The target is an amino acid ABC transporter substrate-binding protein of the PAAT family, from Acetobacteraceae.

Target sequence: MRCNLAGWTRLFTPMALLLGVAGAAQAGPTLDAVRRNGEVRCAVSTGLAGMSQPDANGVWQGFDADICRAVATAVFGDAGRARFVPTTTATRFTALQSGEVDLLSRTTALTLARDSQLGLTISVAHFFTGQGILVHKRLNITRAEQLDGATFCATLASEIERNLADWARQKNIRITTIPFDTPPTILAAFQAGRCDAISNDMINLSGNRTASPNPADLVLLPELVFKEPHGVLVRNGDPEWAALTRWAVFALIQAEEMGLTRANVAQVRETTQDPKIRRFLGLTENVGTGWGLPAGWAFEVVRQVGNYGEVFERGPGRVLGMERGLNRPWTEGGMLMSWLWQ

Starting binder sequence: KKTKEQRRDERVLKFAKGQQELQKEQIKLYKELAEKARKKKNDDDDDGDGDDLTEEEWREIDRAVTKHYNKNKKKLEKQYNEEEEEEEEEEEE

Computed backbone of the complex, before any changes:
Amino acid sequence: MRCNLAGWTRLFTPMALLLGVAGAAQAGPTLDAVRRNGEVRCAVSTGLAGMSQPDANGVWQGFDADICRAVATAVFGDAGRARFVPTTTATRFTALQSGEVDLLSRTTALTLARDSQLGLTISVAHFFTGQGILVHKRLNITRAEQLDGATFCATLASEIERNLADWARQKNIRITTIPFDTPPTILAAFQAGRCDAISNDMINLSGNRTASPNPADLVLLPELVFKEPHGVLVRNGDPEWAALTRWAVFALIQAEEMGLTRANVAQVRETTQDPKIRRFLGLTENVGTGWGLPAGWAFEVVRQVGNYGEVFERGPGRVLGMERGLNRPWTEGGMLMSWLWQ
Amino acid sequence: KKTKEQRRDERVLKFAKGQQELQKEQIKLYKELAEKARKKKNDDDDDGDGDDLTEEEWREIDRAVTKHYNKNKKKLEKQYNEEEEEEEEEEEE
């Protein structure tokens, strides 16, 4: 009456459990797949100068492209392991959800809905922008209060129009809005002098100014009408990958705070006596061994990609003429603060 | 011979450049139509001190420029999609 005990022991657990347990000591599903594939796949734009766009040689350039390179460098020690998958505004989230890409680095505004309803996780906020104001230089406007009585071209019943109206009320100024049914002609109408100003996100306004026939005739005001933080998104259920992507961004930010640049980091690594810099560069305790990263992974990020300031300048700074704004180190009054490298 | 990835990237860049050129064309067209309308308004007003364009005159310009944009944006998108299809057919061969 005990033949059943010998049978169930062989049927229930012997090989499958042992293989399952032996294989459980590994990275999360995304890092595992990335390492097997030999590349980090990034959802980027279909072409946005300064943020993500291929150049004439087929090399992807811009802020969002360099975030992807930082993650690839952290994982592989090689920025060349970044792979760029162009996505539209409509397809970017499904590309990440489906597993076609490993992270989303595509001028993506961070919202409660996107963090809670899409099966996606916000890894890090890294680009602090918002809705700005572009005016004609001939108006001699440098401060928001000087826009009292100004005319704006805006899309009727748009979020941009609502934010602008709220902002004007908060500033106790009066503006007049010239309504447009669709946005395609607003920039052209503004340039022709139909209105004094337009409002849009800073990236679009910077591009509009830079691409205009006479960029110096247009002034992009430094004040933000409304906030729009951007960041990196990853799939849910992968806290290790979320943290790894976050800390790759923090490596860029921390490097700028420490005065480490693409040009100087190799020399600083050889000569520095600063214990905080030595730890960051992997010369002492390895601050990334929990993910199986080599001790020098942050050094390689700075050496191959640079610091945050360099990434900003190569992309939105130089290409779009954008000022740093809130995207400065916290020590300079900006919002860029890496967590602690301890 | 170019890789699949190189052809995709060239198609993306070409489309982005086409959008930039369309924006420049809109600005030029809008300015030309506004200048033409202002000149016509001033020629019809003998005191030579004519007012700027009325809302109705501006709306006529808006419609003309919007029509031009929509036509050329659709053409640009069609070209992009046709090139993508041709690349996919070459890969299947």
């Amino acid at each position: 009456m005990r033949c059943n005990l010998a049978g169930w022991t062989r049927l229930f657990t012997p090989m499958a459990l042992l293989l399952g347990v032996a294989g459980a000591a590994q990275a999360g599903p995304t890092l595992d797949a990335v390492r097997r594939n030999g590349e980090v796949r990034c959802a980027v734009s279909t072409g946005l100068a300064g943020m993500s766009q291929p150049d004439a040689n087929g090399v992807w350039q811009g802020f969002d492209a360099d975030i992807c390179r930082a993650v690839a460098t952290a994982v592989f020690g090689d920025a060349g392991r970044a792979r760029f998958v162009p996505t539209t505004t409509a397809t970017r989230f499904t590309a990440l959800q489906s597993g076609e890409v490993d992270l989303l680095s595509r001028t993506t505004a961070l919202t409660l809905a996107r963090d809670s309803q899409l099966g996606l996780t916000i890894s890090v906020a890294h680009f602090f922008t918002g809705q700005g104001i572009l005016v004609h230089k001939r108006l001699n406007i440098t401060r928001a209060e000087q826009l009292d009585g100004a005319t704006f071209c805006a899309t009727l019943a748009s979020e941009i129009e609502r934010n602008l109206a709220d902002w004007a009320r908060q500033k106790n100024i009066r503006i007049t809005t010239i309504p447009f049914d669709t946005p395609p002609t607003i920039l052209a109408a503004f340039q022709a002098g139909r209105c004094d100003a337009i409002s849009n996100d800073m990236i679009n306004l910077s591009g509009n100014r830079t691409a205009s026939p006479n960029p110096a005739d247009l002034v992009l005001l430094p004040e933000l009408v409304f906030k729009e933080p951007h960041g990196v998104l990853v799939r849910n259920g992968d806290p290790e990958w979320a943290a790894l992507t976050r800390w790759a961004v923090f490596a860029l930010i921390q490097a700028e705070e420490m005065g480490l640049t693409r040009a100087n980091v190799a020399q600083v690594r050889e000569t520095t006596q600063d214990p905080k810099i030595r730890r960051f560069l992997g010369l002492t305790e390895n601050v990334g061994t929990g993910w199986g990263l080599p001790a020098g992974w942050a050094f390689e990020v700075v050496r191959q990609v640079g610091n945050y300031g360099e990434v900003f300048e190569r992309g939105p700074g130089r290409v779009l003429g954008m000022e740093r704004g809130l995207n400065r180190p916290w020590t300079e009054g900006g919002m860029l603060m890496s967590w602690l490298w301890q | 011979k170019k890789t699949k990835e190189q052809r995709r990237d060239e198609r993306v860049l070409k489309f982005a450049k086409g959008q930039q050129e369309l924006q420049k064309e809109q600005i030029k067209l809008y300015k030309e139509l506004a200048e033409k309308a202002r000149k016509k308004k001033n020629d019809d007003d003998d005191d030579g001190d004519g007012d700027d364009l009325t809302e109705e005159e501006w709306r006529e310009i808006d419609r003309a420029v919007t029509k031009h944009y929509n036509k050329n944006k659709k053409k640009l998108e069609k070209q992009y999609n046709e090139e993508e299809e041709e690349e996919e057919e070459e890969e299947e061969e």

All structures and binding effects described here come from computation, not from measurement.

After E55R, the binder is predicted to show a loss in affinity relative to the starting design, which is the initial template. Glu55, on the binder's second helix, forms a salt bridge with the target's Arg194, whereas Arg55 only grazes it. The binder's Arg59 also loses its hydrogen bond to the backbone of target Pro179. Replacing an attractive charge pair with a repulsive one probably explains the loss.

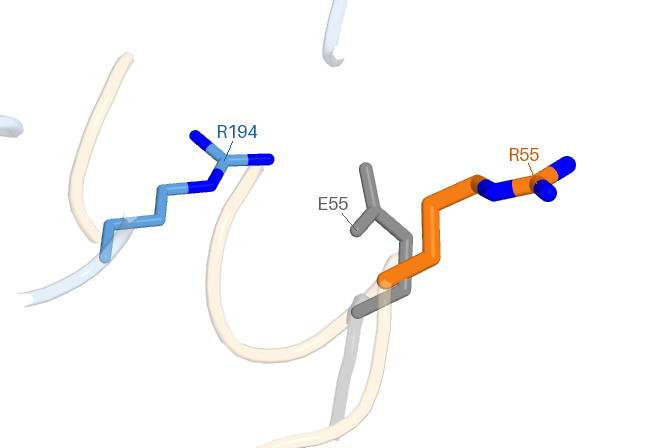
E55R beside target Arg194, with the old side chain in gray, the new one in orange and target residues in blue. Dashes in these pictures mark polar contacts in a single prediction; the text counts only contacts that most of the models share.

If the binder is edited by V12T, L13V and I27W, all in its first helix, it is expected to bind much less strongly. Thr12 keeps Val12's contact with target Thr46 but loses Pro54 and Pro86, and Val13 keeps Pro54 but loses Gln53. Trp27 adds target Pro213 to its neighbors, while the binder's Lys31 comes away from Gln191 and Ala192. Thinner packing and a bulky indole could both contribute, but their effects cannot be separated.

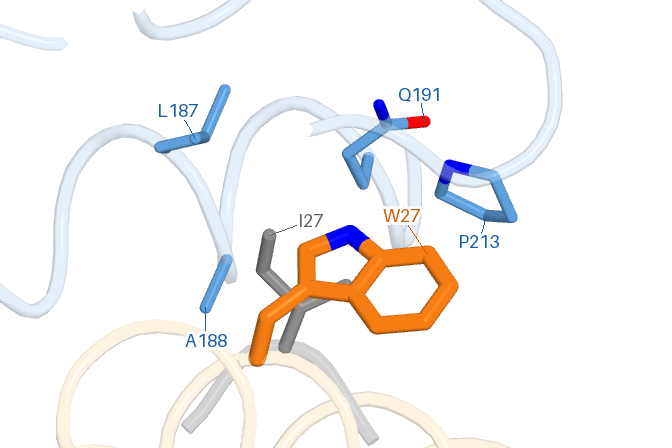
I27W among target Leu187, Ala188, Gln191 and Pro213.

Of the template and the W58F design, the better predicted binder is the template. Both rings lie against the target's Arg194, so the contacts do not explain the difference. The larger indole may simply offer more surface to the arginine.

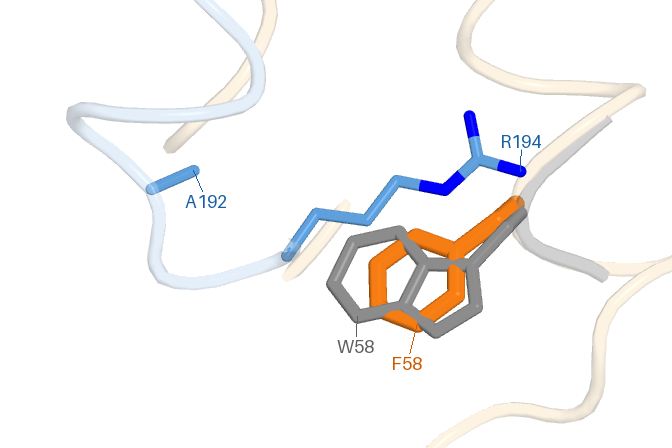
W58F with target Ala192 and Arg194.

D62G leaves the binder's modelled hold on the target far looser. Asp62, in the second helix, rests against target Phe180 and forms a salt bridge with Arg194, and glycine does neither. The binder's Arg59 and Val65 also lose their contacts with Pro179 and Thr185. The missing side chain is a likely cause, perhaps compounded by glycine's tendency to destabilize helices.

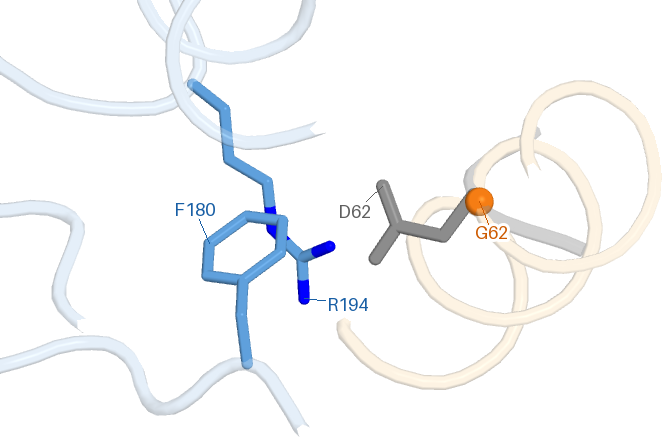
D62G with target Phe180 and Arg194.

After D62N, T66V and Y69I, the binder shows a computed loss in affinity relative to the template. Asn62 stays against target Phe180 but trades the Arg194 salt bridge for a hydrogen bond to Thr185. Position 66 is marginal before and after, and Ile69 loses the tyrosine's contact with target Pro184. New contacts from the binder's Arg38 and Trp58 around Ala192 apparently do not compensate, and no single substitution can be blamed.

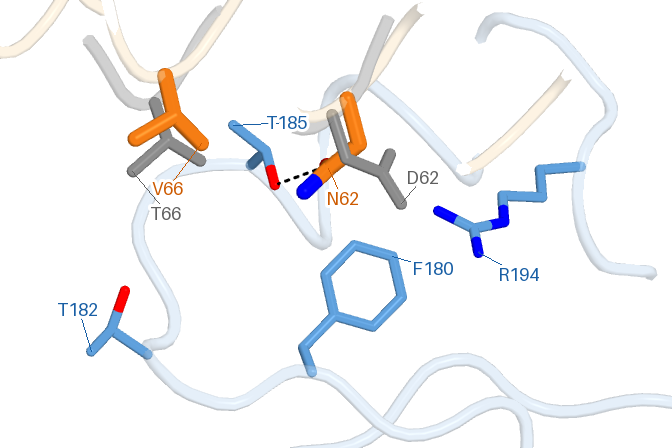
D62N and T66V with target Phe180, Thr182, Thr185 and Arg194.

With K24Q, the binder is predicted to bind about as strongly as before. Lysine and glutamine at this first-helix position both just brush the target's Ala211, so there seems little to gain or lose. The template is unchanged.

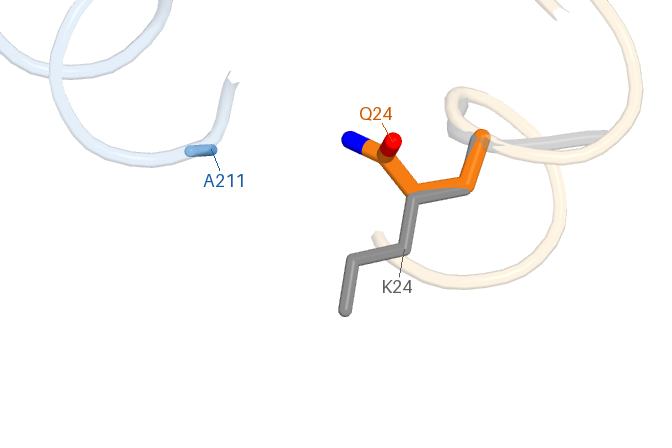
K24Q near target Ala211.

Between the template and the Q20H design, neither is clearly the better predicted binder. Gln20 hardly reaches target Ala49, while His20 settles against Ala211. The binder's Leu13 meanwhile loses target Pro54, which may offset the new contact. The substitution is not kept.

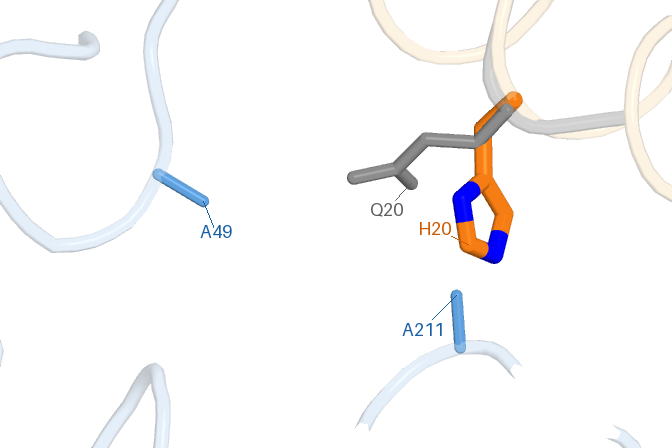
Q20H with target Ala49 and Ala211.

Together, E10I, L13H and A16N leave the modelled hold on the target tighter. Glu10 has no lasting contact, whereas Ile10 lies against target Asn57. Leu13 only rests on target Gln53 and Pro54, but His13 lies along Pro54, Asp55 and Ala56 and hydrogen bonds to the backbone of Pro54 and Ala56. Asn16 replaces a barely engaged alanine and hydrogen bonds to the backbone of target Thr46. The binder's Arg38 also gains a backbone hydrogen bond to Ala192, while Arg59 loses its bond to Pro179.

These target strands and loops appear to offer backbone groups that polar side chains can satisfy, although the credit belongs to the three substitutions jointly. This design becomes the template.

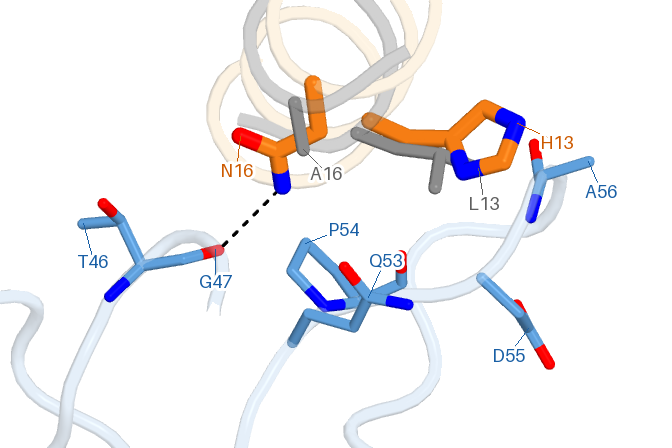
L13H and A16N with target Thr46, Gly47, Gln53, Pro54, Asp55 and Ala56.

After Q26L, the binder is predicted to gain affinity over the template. Gln26, in the first helix, hydrogen bonds to the backbone of target Pro184. Leu26 gives up that bond and sits against Thr185. On the binder's second helix, Thr66 and Tyr69 now reach target Thr182, and Asp62 lies closer against Arg194. A nonpolar side chain seems to suit this end of the target helix and may help both binder helices seat. Q26L is carried forward.

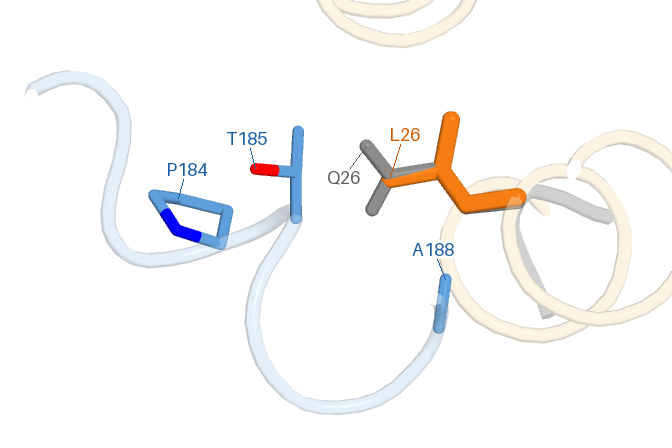
Q26L with target Pro184, Thr185 and Ala188.

If the binder is edited by N70R, it is expected to bind roughly as strongly as the template. Asn70, on the second helix, has no steady partner, while Arg70 forms a salt bridge with target Asp181 and a hydrogen bond to Thr182. The cost of desolvating and ordering a flexible arginine may cancel these gains. The template keeps Asn70.

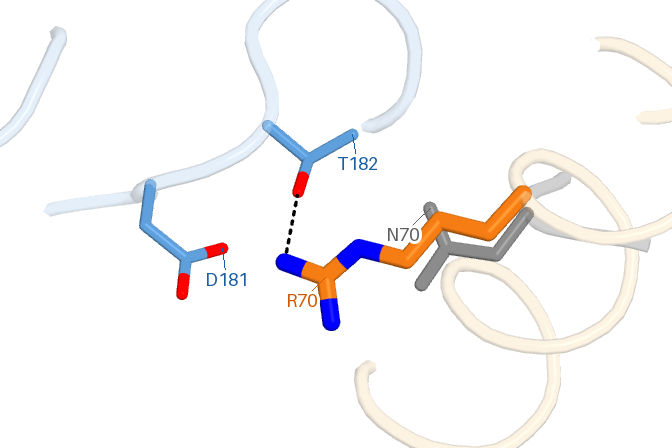
N70R with target Asp181 and Thr182.

Of the template and the K73Q design, neither comes out ahead in predicted binding. Neither side chain at this second-helix position stays in contact with the target, which is consistent with the tie. Lys73 stays.

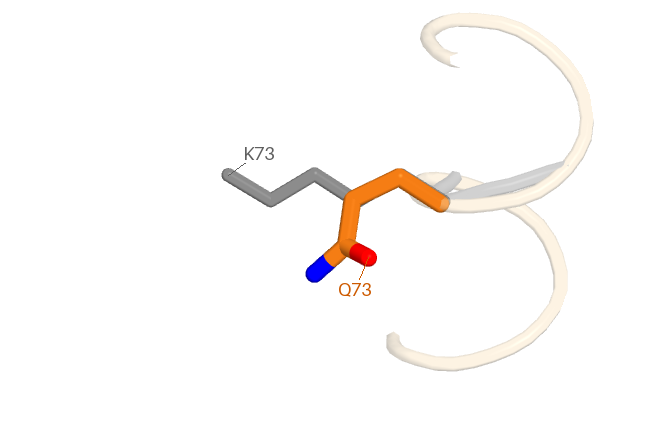
K73Q, with no target residue close enough to be drawn.

V12I, E56K and D62E together leave the computed hold about as it was. Ile12 adds target Pro86 to the valine's contacts with Thr46 and Pro54, and position 56 stays out of contact. Glu62 keeps target Phe180 but exchanges the Arg194 salt bridge for a hydrogen bond to Thr185. That bridge thus seems dispensable in this combination, though gains and losses may be masking each other. The template is retained.

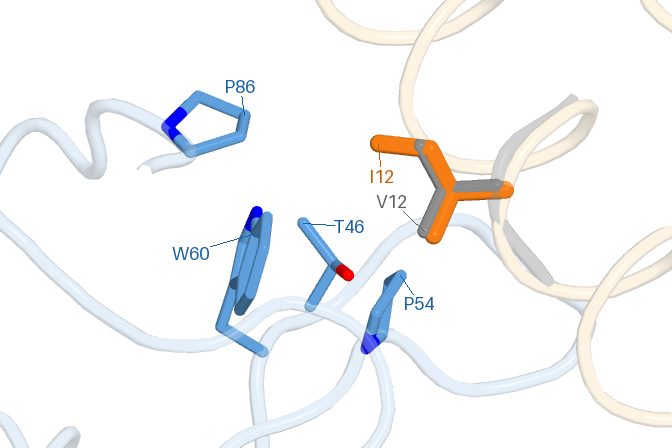
V12I with target Thr46, Pro54, Trp60 and Pro86.

After L26E, the binder shows a predicted loss in affinity relative to the template. Leu26 lies against target Thr185, whereas Glu26 only skims Pro184, Thr185 and Ala188. The second-helix contacts that arrived with leucine disappear, and a new hydrogen bond from the binder's Tyr30 to Arg194 does not make up for them. Leucine outperforms both glutamine and glutamate, suggesting a preference for nonpolar packing here.

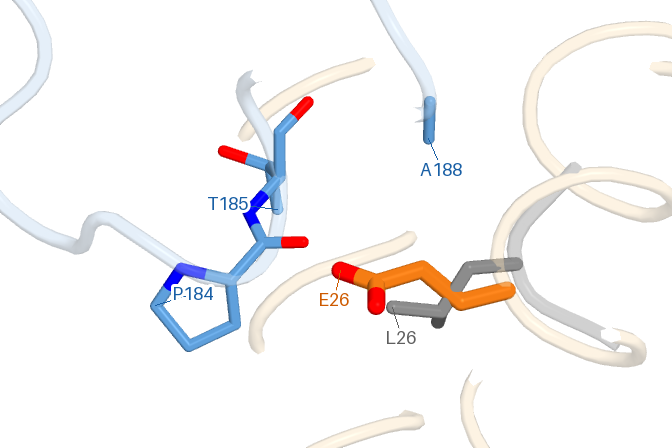
L26E with target Pro184, Thr185 and Ala188.

With T66A, the binder is expected to bind about as strongly as the template. Alanine touches target Thr182 as threonine does, so the binder's hydroxyl and branching seem to add little. The substitution is not adopted.

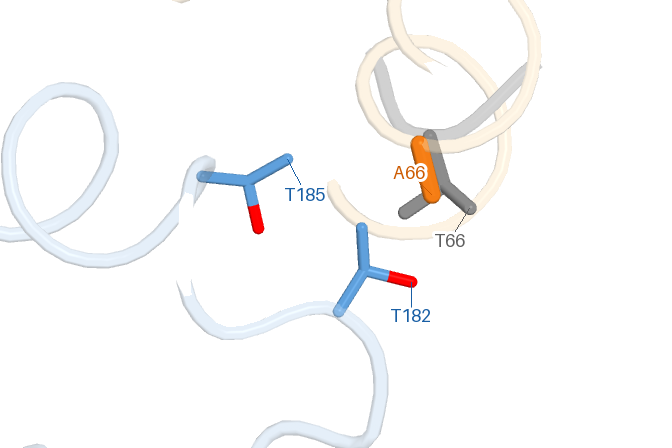
T66A with target Thr182 and Thr185.

Between the template and the D52K design, the predictions favor neither. Position 52 lies in a binder loop and has no lasting target contact with either charge. Asp52 remains.

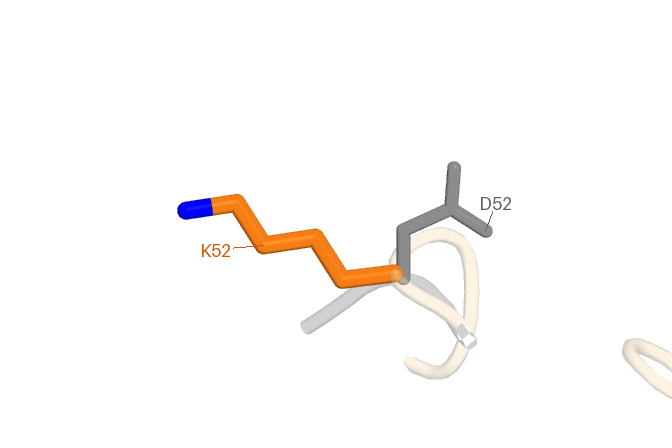
D52K, with no target residue near enough to be shown.

Q23L leaves the modelled hold on the target far looser. Gln23, in the first helix, lies against target Leu187. Leu23 touches Ala188 as well, but the binder shifts on the target. Its Phe15, Leu26 and Tyr69 pick up contacts along the target helix, while Glu5 loses its salt bridge to Arg83 and Arg8 its hydrogen bond to the backbone of Phe84. Extra packing in the middle of the binder helix appears to come at the expense of its N-terminal anchors.

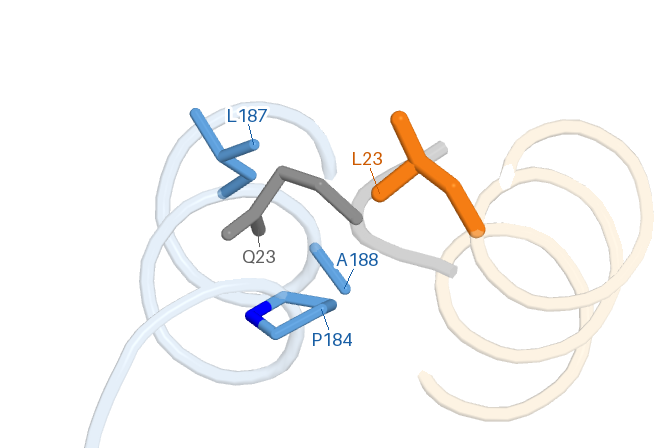
Q23L with target Pro184, Leu187 and Ala188, the old binder overlaid on the new pose.

The best design overall carries E10I, L13H, A16N and Q26L. It is predicted to bind far better than the starting design, and its interface is modelled with confidence.

Final binder sequence: KKTKEQRRDIRVHKFNKGQQELQKELIKLYKELAEKARKKKNDDDDDGDGDDLTEEEWREIDRAVTKHYNKNKKKLEKQYNEEEEEEEEEEEE

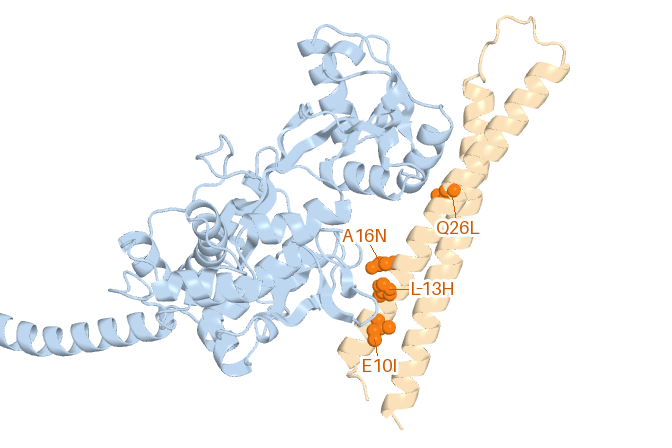
The final complex, with the target in pale blue, the binder in pale orange and side chains that differ from the start as orange spheres.

The predictions favor a binder that holds three parts of this target at once. At the target's strands and loops, the binder's Glu5 pairs with Arg83, Arg8 with the Phe84 backbone and Asp9 with Trp60. Valine at binder position 12, or possibly isoleucine, covers Thr46 and Pro54. Ile10, His13 and Asn16 are favored as a set, combining nonpolar contact with hydrogen bonds to the target backbone.

Along the target helix from Pro184 to Ala192, the favored binder has leucine at 26, with Ile27, Tyr30, Val65 and Tyr69 supplying further nonpolar surface and Gln23 left in place. Around the target's Arg194, it has an acid at 55, tryptophan at 58 and a side chain at 62 that reaches Phe180, with aspartate the best-supported choice.

The models argue against arginine at binder position 55, a smaller ring at 58, glycine at 62, polar residues at 26 and leucine at 23. The substitutions tried at 20, 24, 52, 66, 70 and 73 make little predicted difference even when they add contacts, so a new contact is worth judging by what happens to the rest of the interface.